# Changing a minibinder against oxidized purine nucleoside triphosphate hydrolase

The binder covers a patch of aromatic side chains on oxidized purine nucleoside triphosphate hydrolase, bordered by charged residues and glycine-containing loops. It has 63 residues and three helices, with the second lying across this patch.

Target sequence: MKKTTLCFLMKDDEILLAAKKRSLSGFDVAIGKWNGIGGKVDEGESIKSAAVRELNEEVGVAALEDNLEEVGNIKFHFKDKPEWAQHMHVFVVRNWEGKPVETEEMKPQWYRHNDIPFDLMWADDKHWLPLVLAGRKVEGEFNFNEDGSAFTDFNVREI

Starting binder: VSENFTEEEIDKTVKELAERYKKAKKAGDKEKIDAVAQLLYYHGVAVGDPEVVARAIKKYLGQ

The predicted pose of the binder on its target:
């Protein structure tokens, strides 16, 4: 199962999200979708090292691994596609160096908790992110249909 | 543990999903557009080779 990271910078009642602006191909299905900051964990890389690297690469922020609080473990499964399965590690970050910057690929923006654009985020986020915003730790498991529509089942629980 | 993907497998998968994506866009089916976009996105993450996936996406969805 591939491991991924997702980081949310938080200050006061705000959370940093970023939107994909464009890709090298000139088309990307993620254009206009808001997410936390993250990506794939490389071979031989620790999960926290990957999270710190992605923060720097995507929005120019420098954090220490000790600044990362793991608040979520979300698994994604896909019908008849076991090789697509992913384990996403979710972090909250409250201390960092630098100011988030817009790059050619990513547009960062601060959102108040009540203004989070869930309709412009991937469909699973609304099921677990509100718990994280309330200061809770979560485990989640989402199973996608072959057509990518409605989850066949999903489970989100506090831990 | 993930398996490696061949370029042939990547191309076939992107071709199939791109066809569904274009059909959903033509129909104006917002929920289906988002669903297929999510499959394309997570397929790309699973592959883990953004250049190969981007070439396939451009081939079938680009202009």
């Amino acid at each position: 199962m591939k491991k991924t990271t997702l980081c949310f910078l938080m200050k006061d009642d705000e959370i940093l999200l970023a939107a994909k602006k464009r890709s090298l191909s000139g088309f990307d299905v993620a254009i206009g979708k808001w997410n936390g900051i993250g990506g794939k964990v490389d071979e031989g890389e620790s999960i926290k090292s990957a999270a710190v690297r992605e923060l720097n690469e995507e929005v120019g922020v420098a954090a220490l691994e000790d600044n990362l609080e793991e608040v979520g473990n979300i698994k994604f499964h896909f019908k008849d596609k076991p090789e697509w399965a992913q384990h996403m590690h979710v972090f909250v970050v409250r201390n960092w160096e630098g100011k988030p910057v817009e790059t050619e690929e990513m547009k960062p923006q601060w959102y108040r908790h009540n203004d989070i654009p869930f309709d412009l985020m991937w469909a699973d986020d609304k099921h677990w992110l509100p718990l994280v915003l309330a200061g809770r730790k979560v485990e989640g498991e989402f199973n996608f249909n072959e057509d990518g529509s409605a989850f066949t089942d999903f489970n989100v629980r506090e831990i | 543990v993930s398996e490696n993907f061949t370029e042939e497998e990547i191309d076939k998968t992107v071709k199939e999903l791109a066809e569904r994506y274009k059909k959903a866009k033509k129909a104006g089916d917002k929920e289906k557009i988002d669903a297929v976009a999510q499959l394309l996105y997570y397929h790309g993450v699973a592959v883990g080779d953004p250049e190969v996936v981007a070439r396939a996406i451009k081939k079938y969805l680009g202009q």

All structures here are computed, and effects on binding are estimated from them rather than measured. Each candidate is compared with the reference, the best design so far. Residues belong to the binder unless marked as the target's.

## H43F

H43, on helix 2, rests against target W84. The predicted call on H43F: no difference. Phenylalanine keeps that contact, suggesting that either ring serves. The change is not kept.

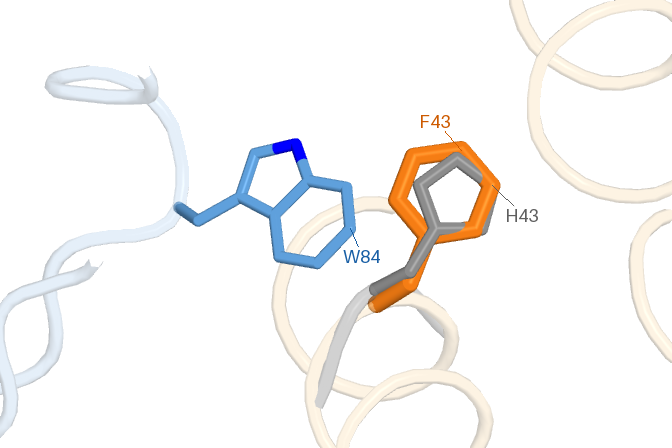
H43F beside target W84, with the old side chain gray, the new one orange and target residues blue. Throughout, dashed lines are the polar contacts of just the one model drawn; only those that persist from model to model count as bonds in the text.

## Y42D/V45K/I57H/K58E

On helix 2, Y42 meets target F76, F78 and Q86, and V45 also touches that glutamine. On helix 3, I57 meets target F27 and K58 grazes target S25.

Swap in these changes and the binder ends up far weaker in the prediction. No reliable placement emerges. Putting a charge among aromatic rings is a plausible cause, though the effects cannot be separated.

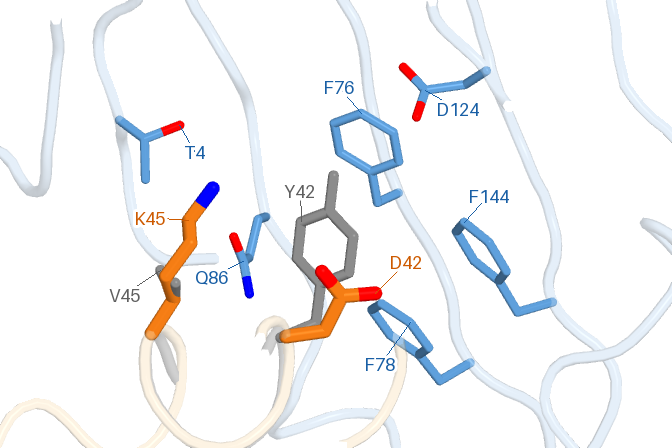
Y42D and V45K overlaid on the reference pose, near target F76, F78 and Q86.

## A46Q

A46, on helix 2, touches target W84 and hydrogen-bonds through its backbone to target K2. My read on A46Q: probably a large loss in predicted affinity. The binder finds no convincing position, perhaps because glutamine needs more room than alanine leaves.

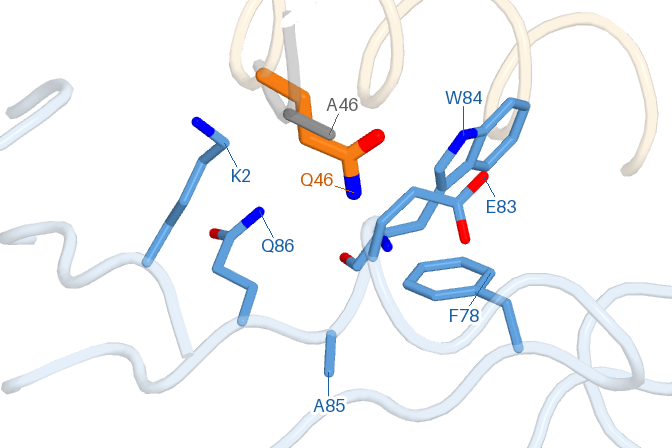
A46Q near target K2, W84 and Q86.

## R20Q

R20, on helix 1, hydrogen-bonds to the backbone of target E146 and touches target D147. The R20Q variant is predicted to bind about as tightly as the reference, which stays. Glutamine still touches target D147 and bonds to the backbone of target G148, apparently an even trade.

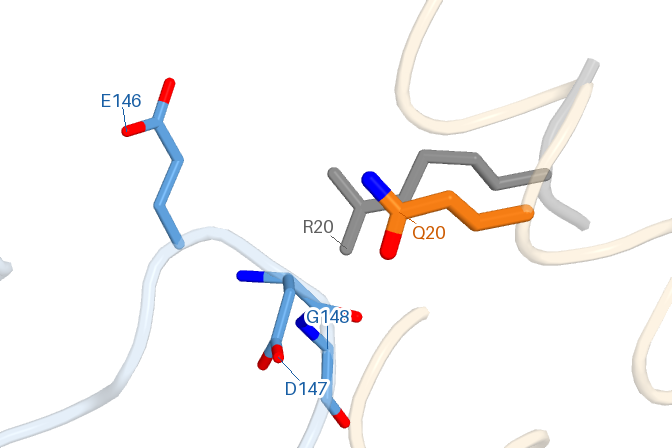
R20Q beside target E146, D147 and G148.

## S2D/R20Q/L61V

S2, in the opening loop, has no steady partner. R20 meets target E146 and D147, while L61 on helix 3 touches target F27. The predicted call: better, making this candidate the reference.

D2 forms a salt bridge with target K2, Q20 only brushes target E146, and V61 retains target F27. Elsewhere, L39 reaches target F144 and helix 3 gains contacts with target S25 and G26. The charge pair may help, but no candidate tests it alone.

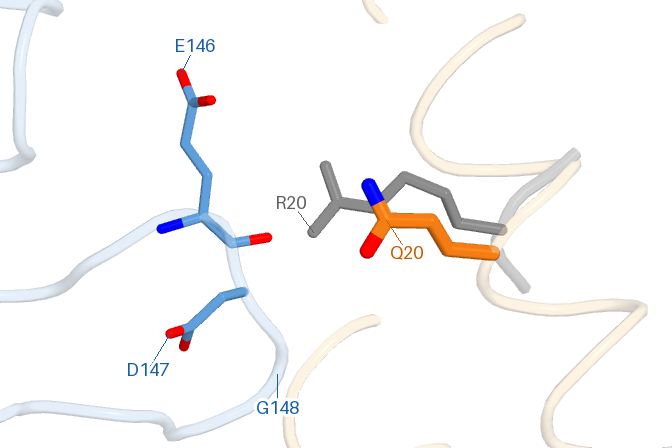
R20Q with target E146, D147 and G148.

## F5L/D34H/Y42K

F5, in the opening loop, lies against target E83 and W84. On helix 2, D34 pairs with target K33 and Y42 occupies the aromatic patch.

Make these changes and the binder is expected to be far weaker. Its placement is uncertain, so new contacts cannot be read. Removing aromatic rings and a salt bridge together may cost too much.

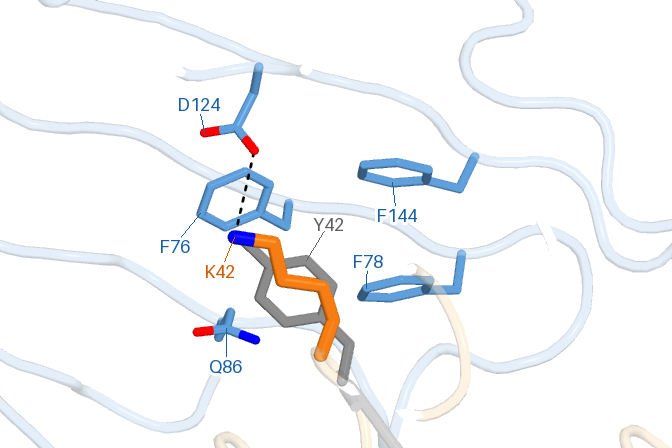
Y42K among target F76, F78 and F144.

## Y42F

Y42 contacts target F76, F78 and Q86, with its backbone hydrogen-bonded to the last. My read on Y42F: probably a gain in computed affinity.

Phenylalanine preserves these contacts and adds target F144, while K30 gains a bond to the backbone of target D119. Only a hydroxyl is removed, so the fully nonpolar ring likely suits its hydrophobic neighbors better. This candidate becomes the reference.

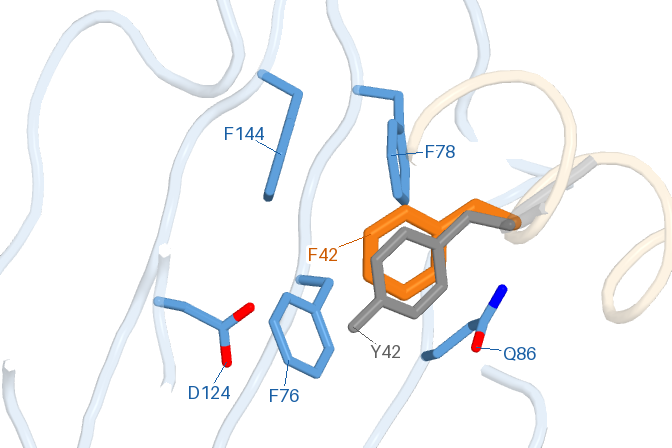
Y42F among target F76, F78, Q86 and F144.

## Q20R/Q38S/F42Y/D49N

In this reference, Q20 bonds to the backbone of target G148. Q38, on helix 2, touches target W122 and F144 and hydrogen-bonds to target D124. F42 fills the aromatic patch, and loop residue D49 has no steady partner.

This variant is predicted to bind far less tightly. The binder shifts, S38 keeps only target W122, and Y42 loses target F76 while bonding to target D124. Shortening position 38 may compound the return to tyrosine.

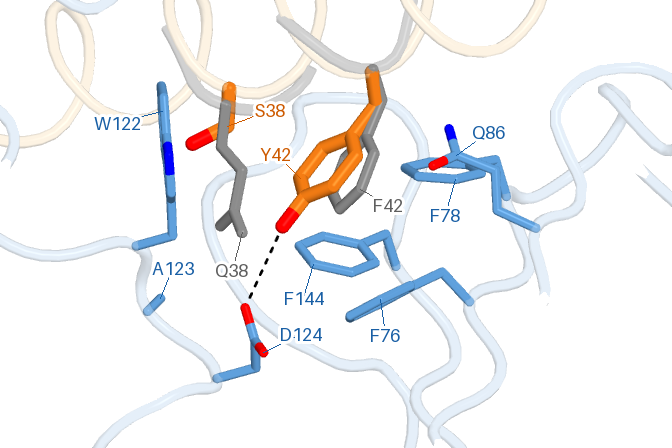
F42Y and Q38S near target F76, W122, D124 and F144.

## Q38R

Q38 lies along target W122 and F144 and bonds to target D124. The predicted call on Q38R: no difference, so the reference stays. Arginine keeps the packing and forms a salt bridge with target D124. The cost of stripping water from the charges may offset their attraction.

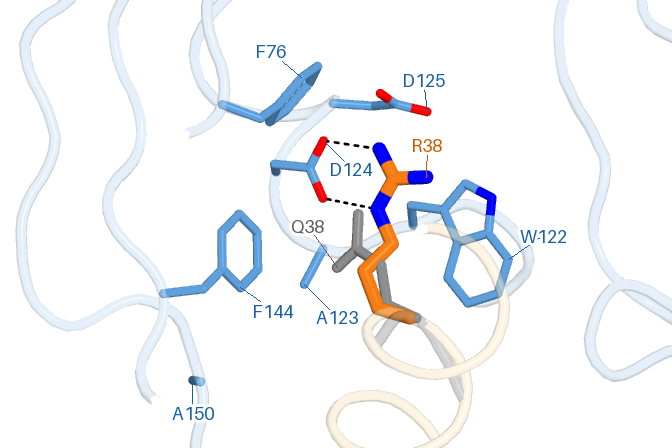
Q38R beside target W122, D124 and F144.

## F5L/L40D/F42H/H43N

F5 and H43 both touch target W84, L40 on helix 2 meets target V29, and F42 sits among the target's phenylalanines. Swap in this set and the modelled binder ends up far weaker. It has no dependable docking position, plausibly because its hydrophobic face becomes too polar.

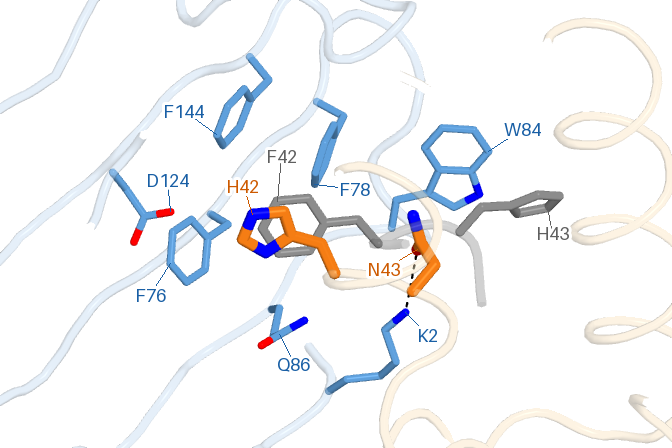
F42H and H43N near target F76, F78 and W84.

## Q20R/D34E/F42P

Q20 bonds to target G148, D34 pairs with target K33, and F42 fills the aromatic patch. My read: probably a large loss in modelled affinity.

R20 bonds to target E146 and E34 keeps the charge pair, but P42 only skims target F78 and Q86. The binder shifts and D2 loses its salt bridge. Proline is the likeliest cause, since it removes the aromatic ring and tends to disrupt helices.

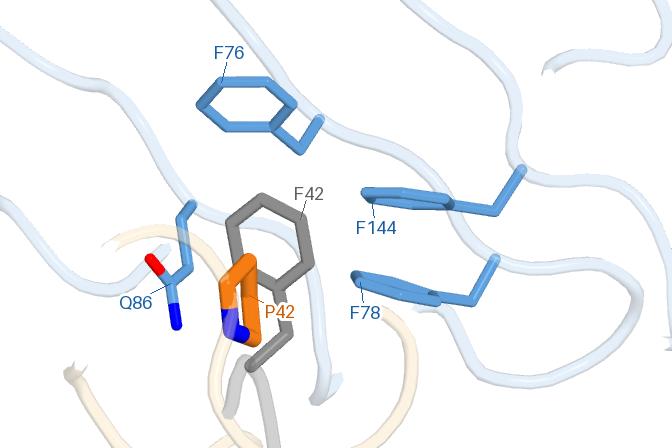
F42P among target F76, F78, Q86 and F144.

## Q20R/D34E/A35K/L40F

Q20 and D34 engage target G148 and K33, respectively. On helix 2, A35 nestles against target S149 and A150, and L40 touches target V29. This variant is expected to bind less tightly than the reference.

R20 switches to target E146, K35 trades target A150 for G148, and E34 and F40 keep their partners. Added bulk may fit poorly, but the contacts reveal no clear cause.

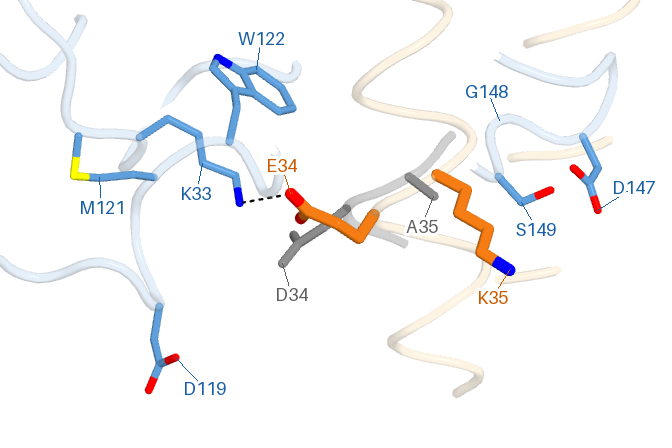
A35K and D34E near target K33, G148 and S149.

## A46Y

A46 sits against target W84, its backbone bonded to target K2. The predicted call on A46Y: far worse. As with glutamine, no trustworthy arrangement appears. Two chemically different, larger residues faring alike suggests that space is the limit.

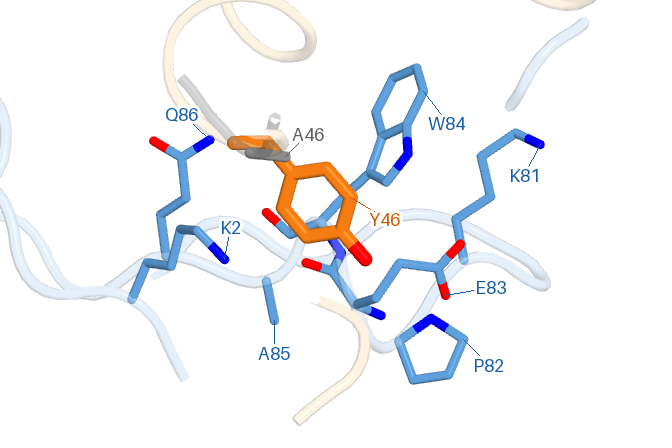
A46Y overlaid on the reference pose, near target K2, E83 and W84.

## E51D

E51, on helix 3, only grazes target S25. Swap in E51D and the binder is predicted to bind just like the reference, which stays. The shorter aspartate has no steady partner, suggesting that this edge contact matters little.

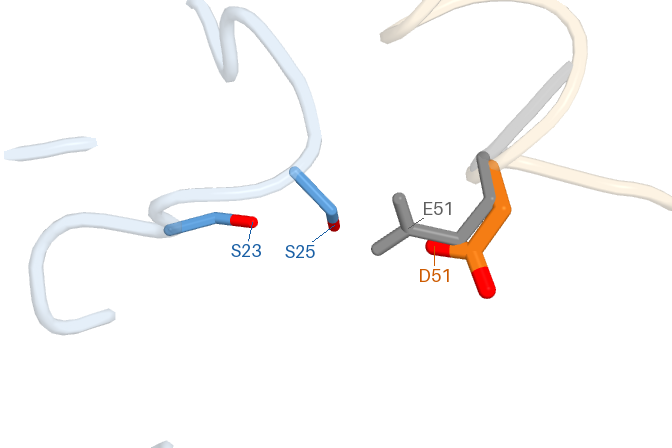
E51D near target S23 and S25.

## K58R

K58, on helix 3, leans on target G26. My read on K58R: probably no real difference in predicted affinity. Arginine adds contact with target S25 and a bond to its backbone, perhaps too exposed to water to count. The change is not kept.

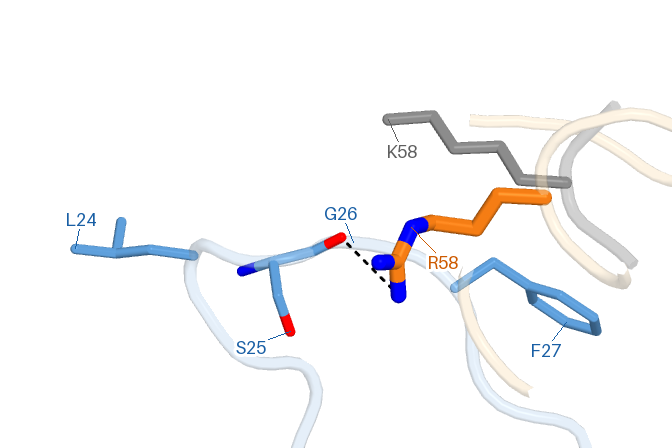
K58R beside target S25, G26 and F27.

## F42W/A54Q/K58R/G62N

F42 occupies the aromatic patch. On helix 3, A54 shares a backbone hydrogen bond with target F27 and K58 touches target G26. Loop residue G62 has no steady partner.

This variant is computed to bind less tightly than the reference. Q54 and R58 make new hydrogen bonds to the target's backbone, but W42 loses target F144 and the bond to target Q86. A poorer central fit may outweigh gains at the rim.

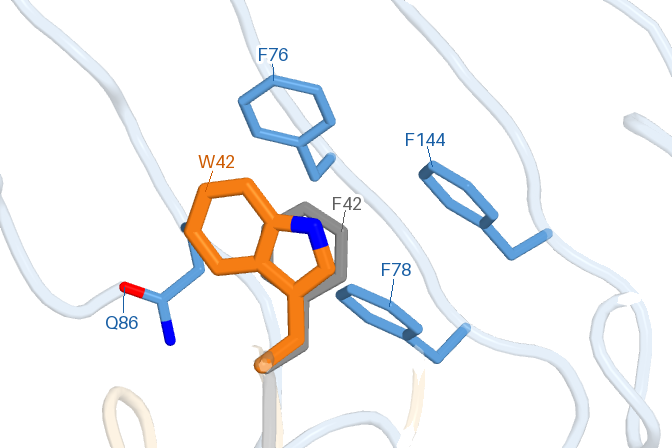
F42W among target F76, F78, Q86 and F144.

## K25V/A35S/Q38R/H43F

K25, on helix 1, has no steady partner. A35 touches target S149 and A150, Q38 meets target W122, D124 and F144, and H43 rests on target W84. The predicted call: better, and this candidate becomes the reference.

S35 adds a hydrogen bond to the backbone of target G148, R38 pairs with target D124, F43 retains target W84, and V25 stays off the interface. Q38R and H43F each make no difference alone, so the gain may come from the other changes or from the combination.

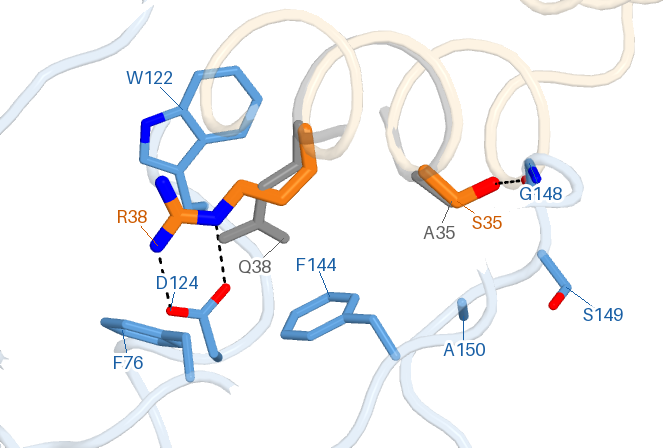
Q38R and A35S near target W122, D124, G148 and S149.

## T13D/F43I/V45L/R55N

T13 on helix 1 and F43 both touch target W84. V45 meets target Q86, and R55 on helix 3 brushes target S25 and G26. Make these changes and the binder ends up far weaker in the model.

D13 pairs with target K81 but also approaches the negative target E83. I43 and L45 keep their partners, N55 has none, and Y21 and A54 lose target F27. Repulsion and disturbed packing may both contribute.

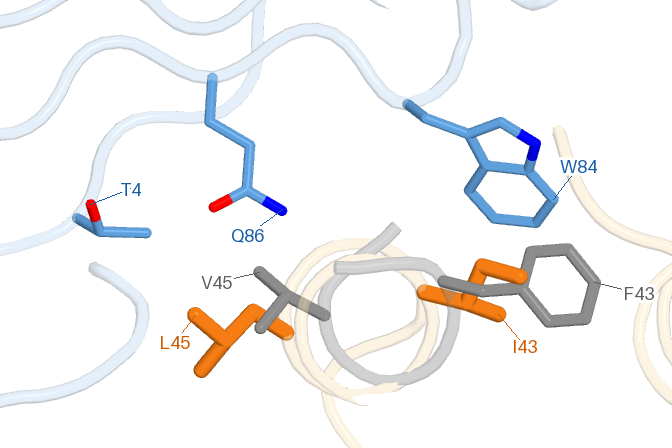
V45L and F43I near target T4, W84 and Q86.

## What this target wants from a binder

The best design carries S2D/R20Q/K25V/A35S/Q38R/Y42F/H43F/L61V. It is predicted to bind far better than the start, with a confidently modelled interface.

Final binder: VDENFTEEEIDKTVKELAEQYKKAVKAGDKEKIDSVARLLYFFGVAVGDPEVVARAIKKYVGQ

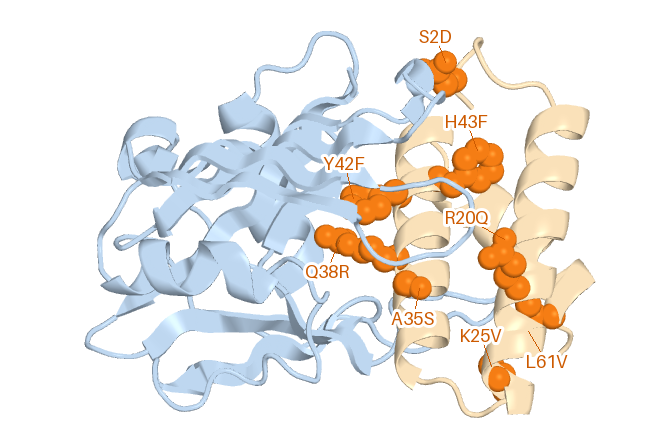
The final complex, with the target pale blue, the binder pale orange and side chains that differ from the start as orange spheres.

The predictions favor a largely hydrophobic face on helix 2, centered on phenylalanine at position 42 against target F76, F78 and F144. L39, L40 and Y41 extend that face. Position 43 accepts histidine or phenylalanine beside target W84, while position 46 does best as alanine. Position 38 suits glutamine or arginine, both long enough to lie along target W122 and reach target D124.

Around this core, the favored design places acids at positions 2 and 34 opposite target lysines, a small serine at 35, and Y21, I57 and V61 against target F27.

The predictions argue against enlarging position 46. Less directly, since these changes come in groups, they also argue against charge, histidine, proline or tryptophan at 42. An extra hydrogen bond at the rim is not enough by itself to raise predicted affinity.